User: An arginine sits on a strand of this target, among lysine-rich loops. What does a binder need at such a site?

Advisor: That arginine belongs to bacterial uL18, a protein of the large ribosomal subunit, and its surroundings are positively charged. The structures and binding changes discussed here all come from computer prediction, with no laboratory measurement.

User: Here is the target: MKKKNIFGAKDRPRLSVYRSNGQIYAQIIDDVEGKTLASSSSLKIKSGKKSEKAKSAGIEIAKSAIAKKINTVVFDRGKFKYHGRVKALAEGAREGGLVF

The starting 90-residue minibinder, our first baseline, is: GAEELRRLIRMVNAIKRELDKIDVAIDRMMAYFDRKFGDMDERLFKEIFDAMDDAQYDLDKFSDGWHDLKDALKKALRAETGGEEDDDDD

Structure prediction before any mutation:
């Protein structure tokens, strides 16, 4: 899900977050090319609290992004408030090395 | 004893599964609201959507509390049994 005012390009792509079906999902998107550069979710993370799973998904997408030489993103929380699983994912992404 | 602790762990797991179902139901309601009321007054829309998002946040905190209880019960079970295997739920 995409906010109208948040746009990412290849040198600073958009880290987009979505919550659905009891999970949290993240994508790094190049909005110029309409292309997903990396993704992660809590779906396959088996153990821990919901916040811990969300943080792990954040660390995972950050590591994937850095392997592709993406260090800086613009964070897009969509319509979701910056708390709970959304905040945990963002903190994990920063811990994993992404700047935003 | 160990068997009583294992039973309590199973009860916690059952509660957590029900909480997961409630979480999905809230997500469905939020998605339905977003789809059907996208042309509503922006301020009122946000107020209603935020209230549902807050309810899910509270549910997540409640669910994490049950996870903490499960961890405490597993710790007690390990002390009782000398280090049996970890929880296979999840």
């Amino acid at each position: 899900m995409k906010k109208k005012n948040i746009f990412g390009a290849k040198d600073r792509p958009r880290l987009s977050v979505y919550r659905s079906n009891g999970q949290i999902y993240a994508q790094i998107i190049d909005d110029v090319e309409g292309k997903t550069l990396a993704s992660s979710s809590s779906l396959k993370i088996k153990s821990g609290k919901k916040s811990e799973k969300a943080k792990s998904a954040g660390i995972e997408i950050a590591k994937s992004a850095i392997a592709k030489k993406i260090n800086t993103v613009v964070f897009d929380r969509g319509k979701f408030k910056y708390h709970g699983r959304v905040k945990a994912l963002a903190e994990g992404a920063r811990e994993g090395g992404l700047v935003f | 004893g160990a068997e009583e602790l294992r039973r309590l762990i199973r009860m916690v797991n059952a509660i957590k599964r029900e909480l997961d179902k409630i979480d999905v139901a809230i997500d469905r309601m939020m998605a339905y609201f977003d789809r059907k009321f996208g042309d509503m007054d922006e301020r009122l829309f946000k107020e209603i959507f935020d209230a549902m998002d807050d309810a899910q946040y509270d549910l997540d905190k409640f669910s994490d509390g049950w996870h903490d209880l499960k961890d405490a019960l597993k710790k007690a079970l390990r002390a009782e049994t000398g280090g049996e295997e970890d929880d296979d739920d999840d």

What do F49H and D53F do? Binder F49 rests on target K79 and F80. D53 forms a salt bridge with target R19 and hydrogen bonds to H83 and the K81 backbone.

Advisor: The mutant comes out far behind in the prediction, with no reliable binding pose. Losing both the charge facing R19 and a hydrophobic contact is a plausible cause.

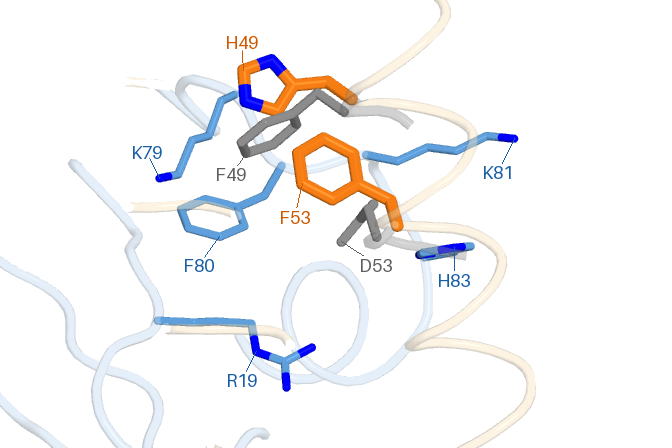
D53F and F49H near target R19, K79, F80, K81 and H83, with old side chains gray, new ones orange and target residues blue. Only one of the repeated predictions is pictured each time, with dashes for its possible hydrogen bonds; the text follows the consensus of the predictions, so the two can differ.

User: What about D27N, D34A and F45W? Binder D27 pairs with target R19 and hydrogen-bonds to the backbone of N21 and G22. D34 pairs with target K79, which F45 only grazes.

Advisor: Predicted affinity decreases. W45 settles against K79, but N27 and A34 hardly reach their partners. The added packing apparently cannot repay the lost salt bridges.

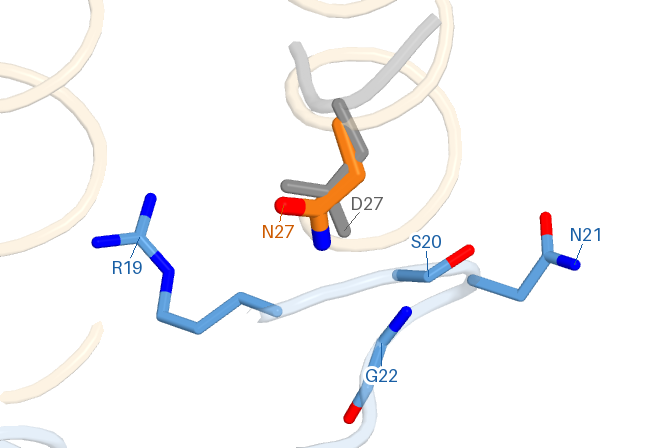
D27N beside target R19, S20, N21 and G22.

User: And D23Y with F45S? Binder D23 forms salt bridges with target K50 and R85 and hydrogen-bonds to the G22 backbone, while F45 brushes K79.

Advisor: This is a poorer predicted binder. Y23 lies against G22 and K50 without neutralizing anything, and S45 only skims target M1. Binder D20 also loses its salt bridge to K50, so weaker charge pairing probably contributes.

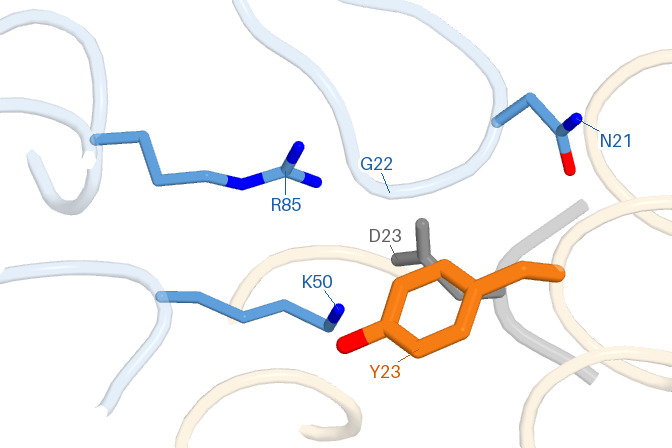
D23Y among target N21, G22, K50 and R85.

User: How do D53Q and D90I fare? Binder D53 pairs with target R19, and the terminal D90 touches target S47.

Advisor: They are predicted to destabilize the complex. Q53 hydrogen-bonds to the backbone of target K79 and K81 but gives up R19, and I90 has no lasting contact. Backbone hydrogen bonds seem an inadequate substitute for the salt bridge.

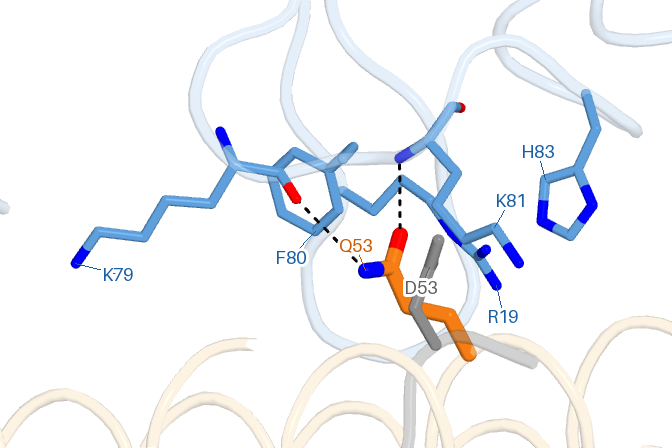
D53Q near target R19, K79, F80, K81 and H83.

User: What about D58E and S63E? Binder D58 has no persistent partner, and S63 just reaches target K50.

Advisor: The mutant comes out behind in the prediction. E58 stays free and E63 gains a salt bridge to K50, but binder D20 loses its own to K50, and D23 lets go of target R85. The new pairing may simply displace existing ones.

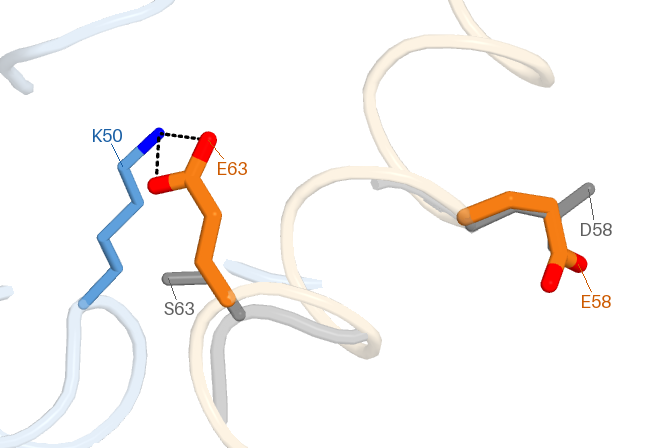
S63E and D58E, shown with target K50.

User: Next are K16I and V24I. Binder K16 makes no regular contact, and V24 leans on target N21.

Advisor: Predicted affinity increases, and this mutant becomes the baseline. I24 still leans on N21, and I16 stays off the target. Binder R28 gains a hydrogen bond to N21 and Q56 meets target R85, although the binder's D53 bond to H83 and D60 salt bridge to K50 disappear. A larger side chain may fit N21 better, and dropping a lysine may ease repulsion, but neither mutation is isolated.

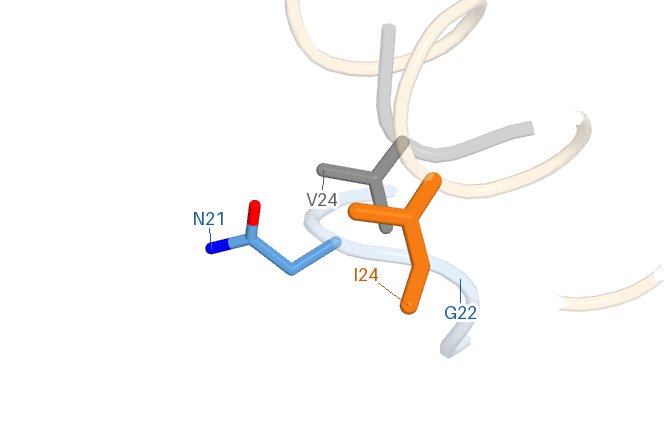
V24I next to target N21 and G22.

User: What happens with F49T, Q56K and D64Q? Binder F49 covers target K79 and F80, Q56 hydrogen-bonds to R19 and touches R85, and D64 lies against K49.

Advisor: Predicted affinity decreases sharply, and no dependable pose emerges. A lysine between target arginines should be repelled, though losing the aromatic ring or the acid could matter too.

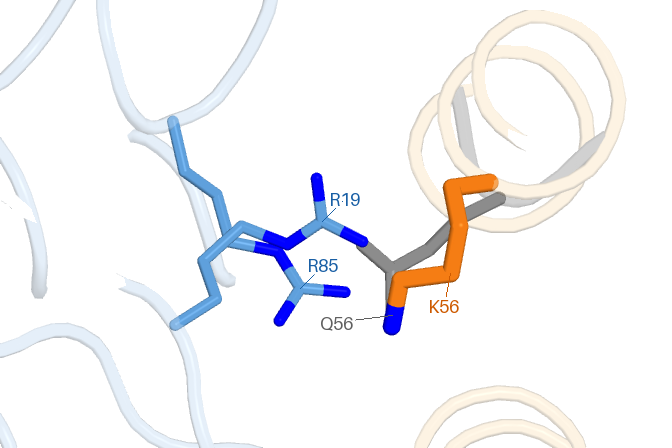
Q56K with target R19 and R85, the mutant overlaid on the baseline's pose.

User: And R28G, D53N and Y57W? Binder R28 hydrogen-bonds to target N21, D53 pairs with R19, and Y57 sits on H83 and G84.

Advisor: This is a much poorer predicted binder. W57 keeps the same partners, G28 loses N21, and N53 holds R19 by only a hydrogen bond. Asparagine preserves aspartate's shape, so the missing charge is a suspect, as is a glycine loosening the first helix.

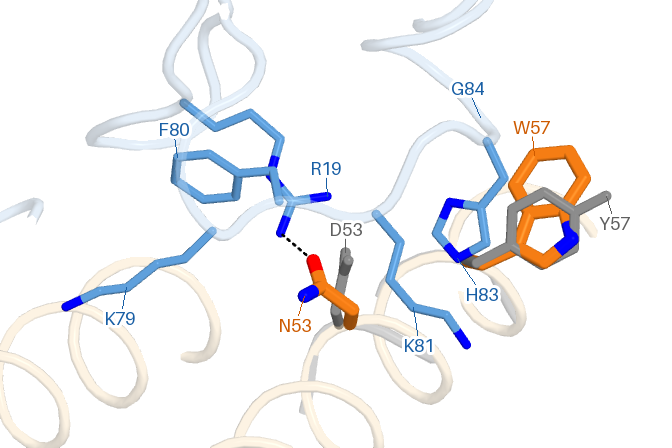
D53N and Y57W near target R19, K81, H83 and G84.

User: What do E42M, D53E and D54H do? Binder E42 grazes target M1, D53 pairs with R19, and D54 pairs with K81.

Advisor: They are predicted to destabilize the complex severely, leaving its arrangement uncertain. Glutamate keeps the charge at 53 but may be too long, and H54 removes the acid facing K81.

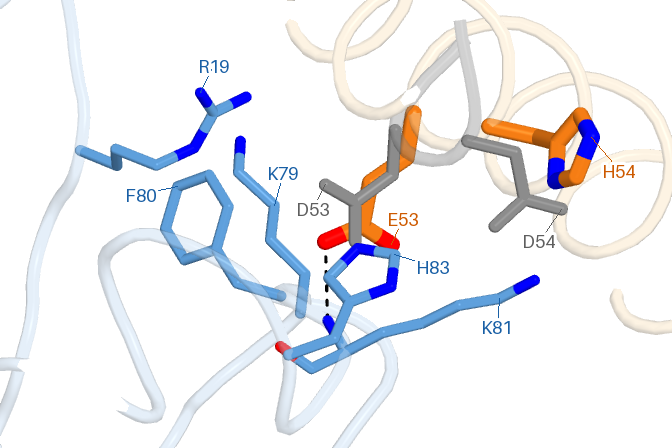
D53E and D54H near target R19, K79, F80, K81 and H83.

User: How about R28K and Y57F? The binder's arginine hydrogen-bonds to target N21, and its tyrosine rests on H83 and G84.

Advisor: Predicted affinity is essentially unchanged, so the baseline stays. F57 packs as the tyrosine does, while K28 scarcely touches N21. Both the tyrosine hydroxyl and that hydrogen bond look dispensable.

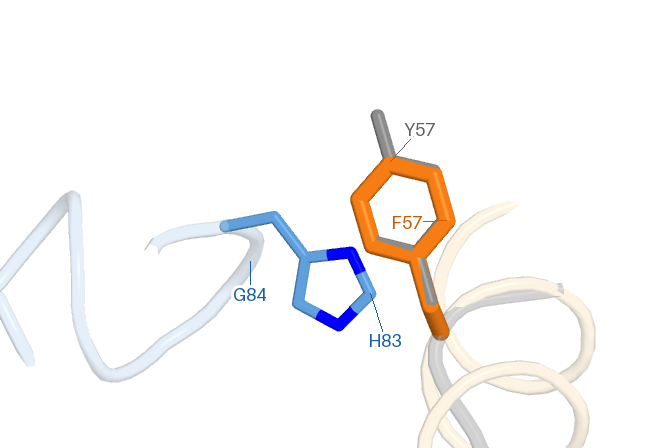
Y57F against target H83 and G84.

User: What about F49R with D68E? Binder F49 contacts target K79 and F80, and D68 forms a salt bridge with target K49.

Advisor: The pair comes out behind in the prediction. E68 keeps its salt bridge. R49 touches K79 and hydrogen-bonds to its backbone but leaves F80, and binder D34 loses its pairing with K79. Trading aromatic packing for positive charge beside a lysine is the likelier cost.

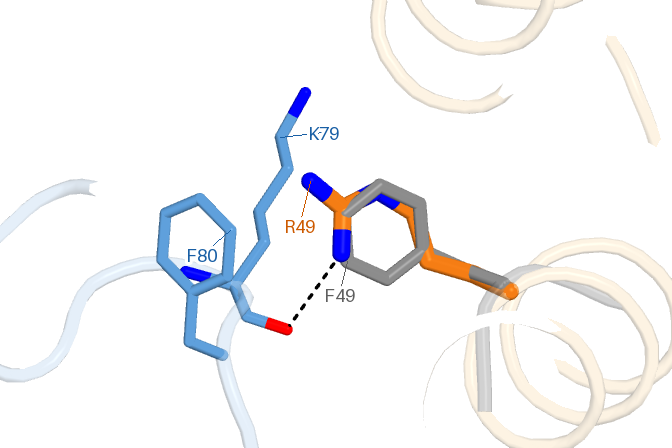
F49R beside target K79 and F80.

User: And D27H with D64F? Binder D27 engages target R19 and the stretch from S20 to G22, while D64 touches K49.

Advisor: The result is a far poorer predicted binder whose placement is unresolved. Both mutations replace small acids with rings, which probably suits this positive surface badly.

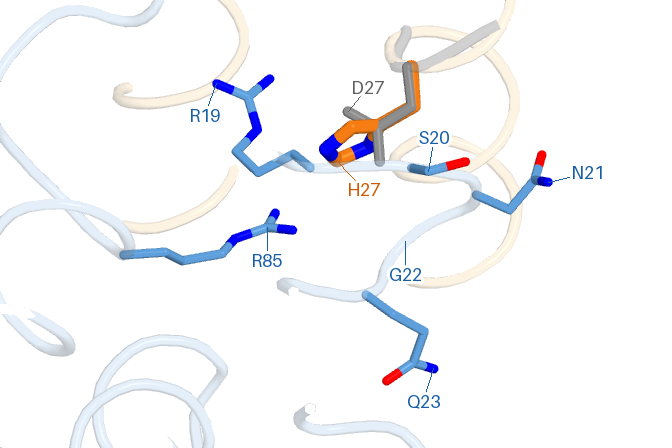
D27H near target R19, S20, N21 and G22, the mutant overlaid on the baseline's pose.

User: Suppose D27H comes with I24N and F45E. Besides D27's contacts, binder I24 touches target N21, and F45 now packs against K79.

Advisor: Predicted affinity decreases. N24 stays on N21, and E45 shifts to target M1. H27 hydrogen-bonds to S20 but loses R19 and the backbone of N21 and G22. Like asparagine earlier, histidine seems unable to do both of the aspartate's jobs.

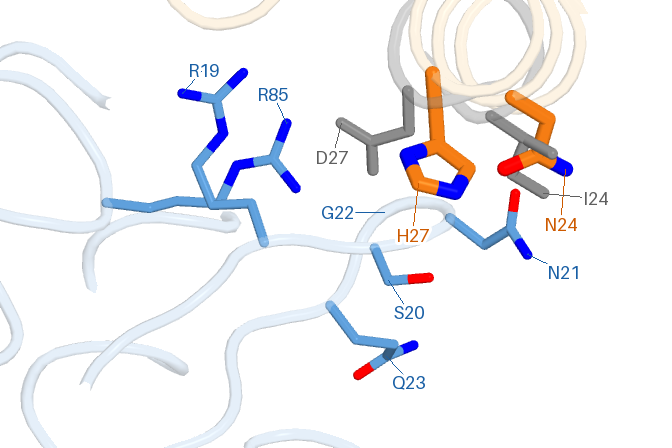
D27H and I24N near target R19, S20, N21 and G22.

User: What do D53E and D64L give? Binder D53 spans target R19 and the K81 backbone, and D64 rests on K49.

Advisor: The mutant falls far behind in the prediction and has no trustworthy pose. This again suggests that length matters at 53, although losing the acid near K49 could also be responsible.

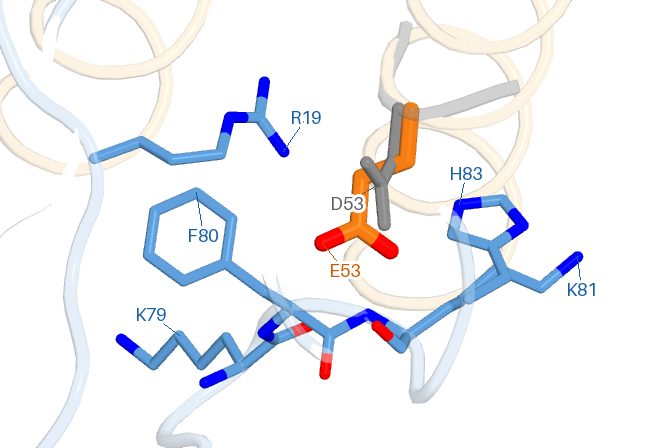
D53E near target R19, K81 and H83, the mutant overlaid on the baseline's pose.

User: What about E42K, D53R and D54T? Binder E42 lightly touches target M1, while D53 and D54 pair with R19 and K81, respectively.

Advisor: They are predicted to destabilize the complex greatly, and the binder finds no clear position. With acids removed and positive charges added, repulsion is the natural inference.

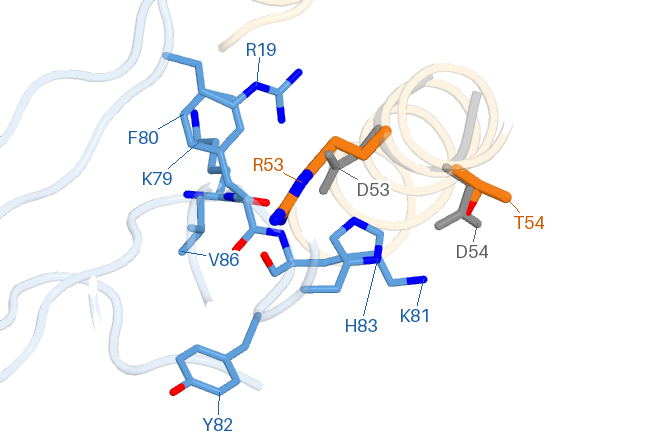
D53R and D54T near target R19, K81 and H83, the mutant overlaid on the baseline's pose.

User: And D23T with D53G? Binder D23 pairs with target K50 and R85, and D53 with R19.

Advisor: Predicted affinity decreases steeply, with no convincing pose. Each helix loses an acid facing an arginine, and glycine may also weaken the second helix.

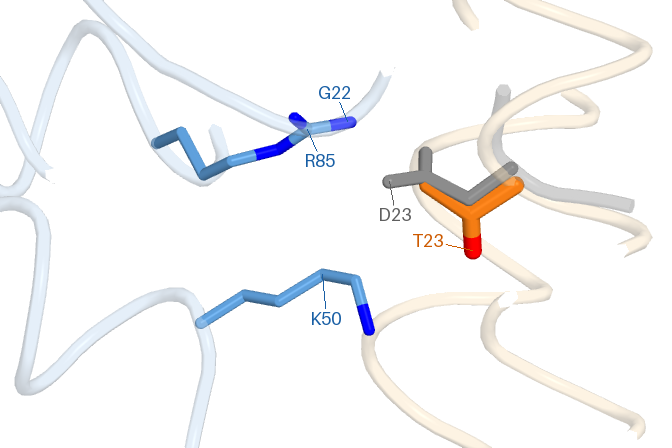
D23T near target G22, K50 and R85.

User: How do D58E, S63E and H67L fare together? Binder D58 and S63 have no stable partners in this baseline, and H67 lies on target G48 and K49.

Advisor: The mutant comes out ahead in the prediction and becomes the baseline. E58 remains free, E63 pairs with target K50, and L67 packs against K49, presumably along its hydrocarbon stem. Unlike the earlier D58E and S63E mutant, this one keeps the salt bridges of binder D20 and D23. It adds H67L but also carries K16I and V24I, so leucine cannot take sole credit.

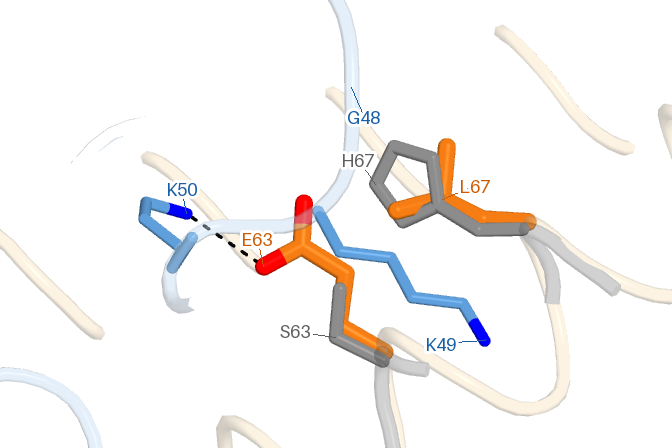
H67L and S63E beside target G48, K49 and K50.

User: What about D60H, E63R and L67M? Binder D60 pairs with target R85 and touches K50, E63 pairs with K50, and L67 rests on K49.

Advisor: This is a much poorer predicted binder, with no well-defined pose, so the baseline stands. Removing those acids and placing arginine by K50 probably turns attraction into repulsion.

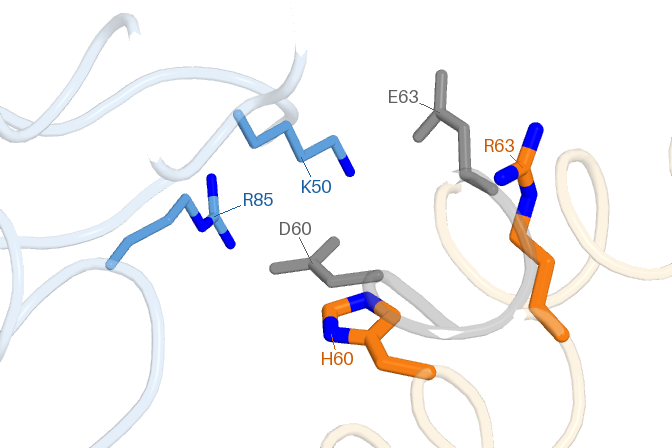
D60H and E63R near target K50 and R85.

User: Which design is best overall?

Advisor: The one carrying K16I, V24I, D58E, S63E and H67L. It comes out far ahead of the start in the prediction, with a confidently modelled interface.

Its sequence is: GAEELRRLIRMVNAIIRELDKIDIAIDRMMAYFDRKFGDMDERLFKEIFDAMDDAQYELDKFEDGWLDLKDALKKALRAETGGEEDDDDD

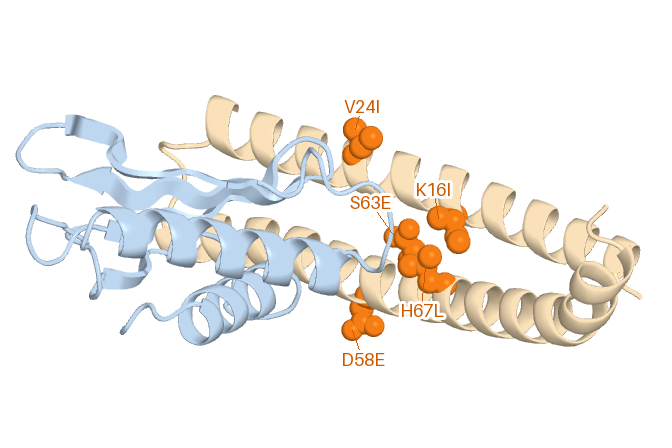
The final complex, with the target pale blue, the binder pale orange and side chains that differ from the start as orange spheres.

User: So what does this target want from a binder?

Advisor: The predictions favor an acidic helical face, though every mutant combines mutations, so single-position lessons are inferences. Binder D27 and D53 flank target R19 while hydrogen-bonding to the target's backbone, and every mutant replacing either falls behind, even with glutamate at 53. Other binder acids meet the surrounding charges: D23 and D60 at R85; D20, D23 and E63 at K50; D34 at K79; D54 at K81; and D68 at K49, where D64 also rests.

Between the charges, the predictions favor hydrophobic packing: binder F49 on target K79 and F80, tyrosine or phenylalanine at 57 on H83 and G84, I24 on N21, and L67 on K49. They disfavor new positive charges facing the site, neutral or bulky replacements for the paired aspartates, and new salt bridges that come at the expense of existing ones.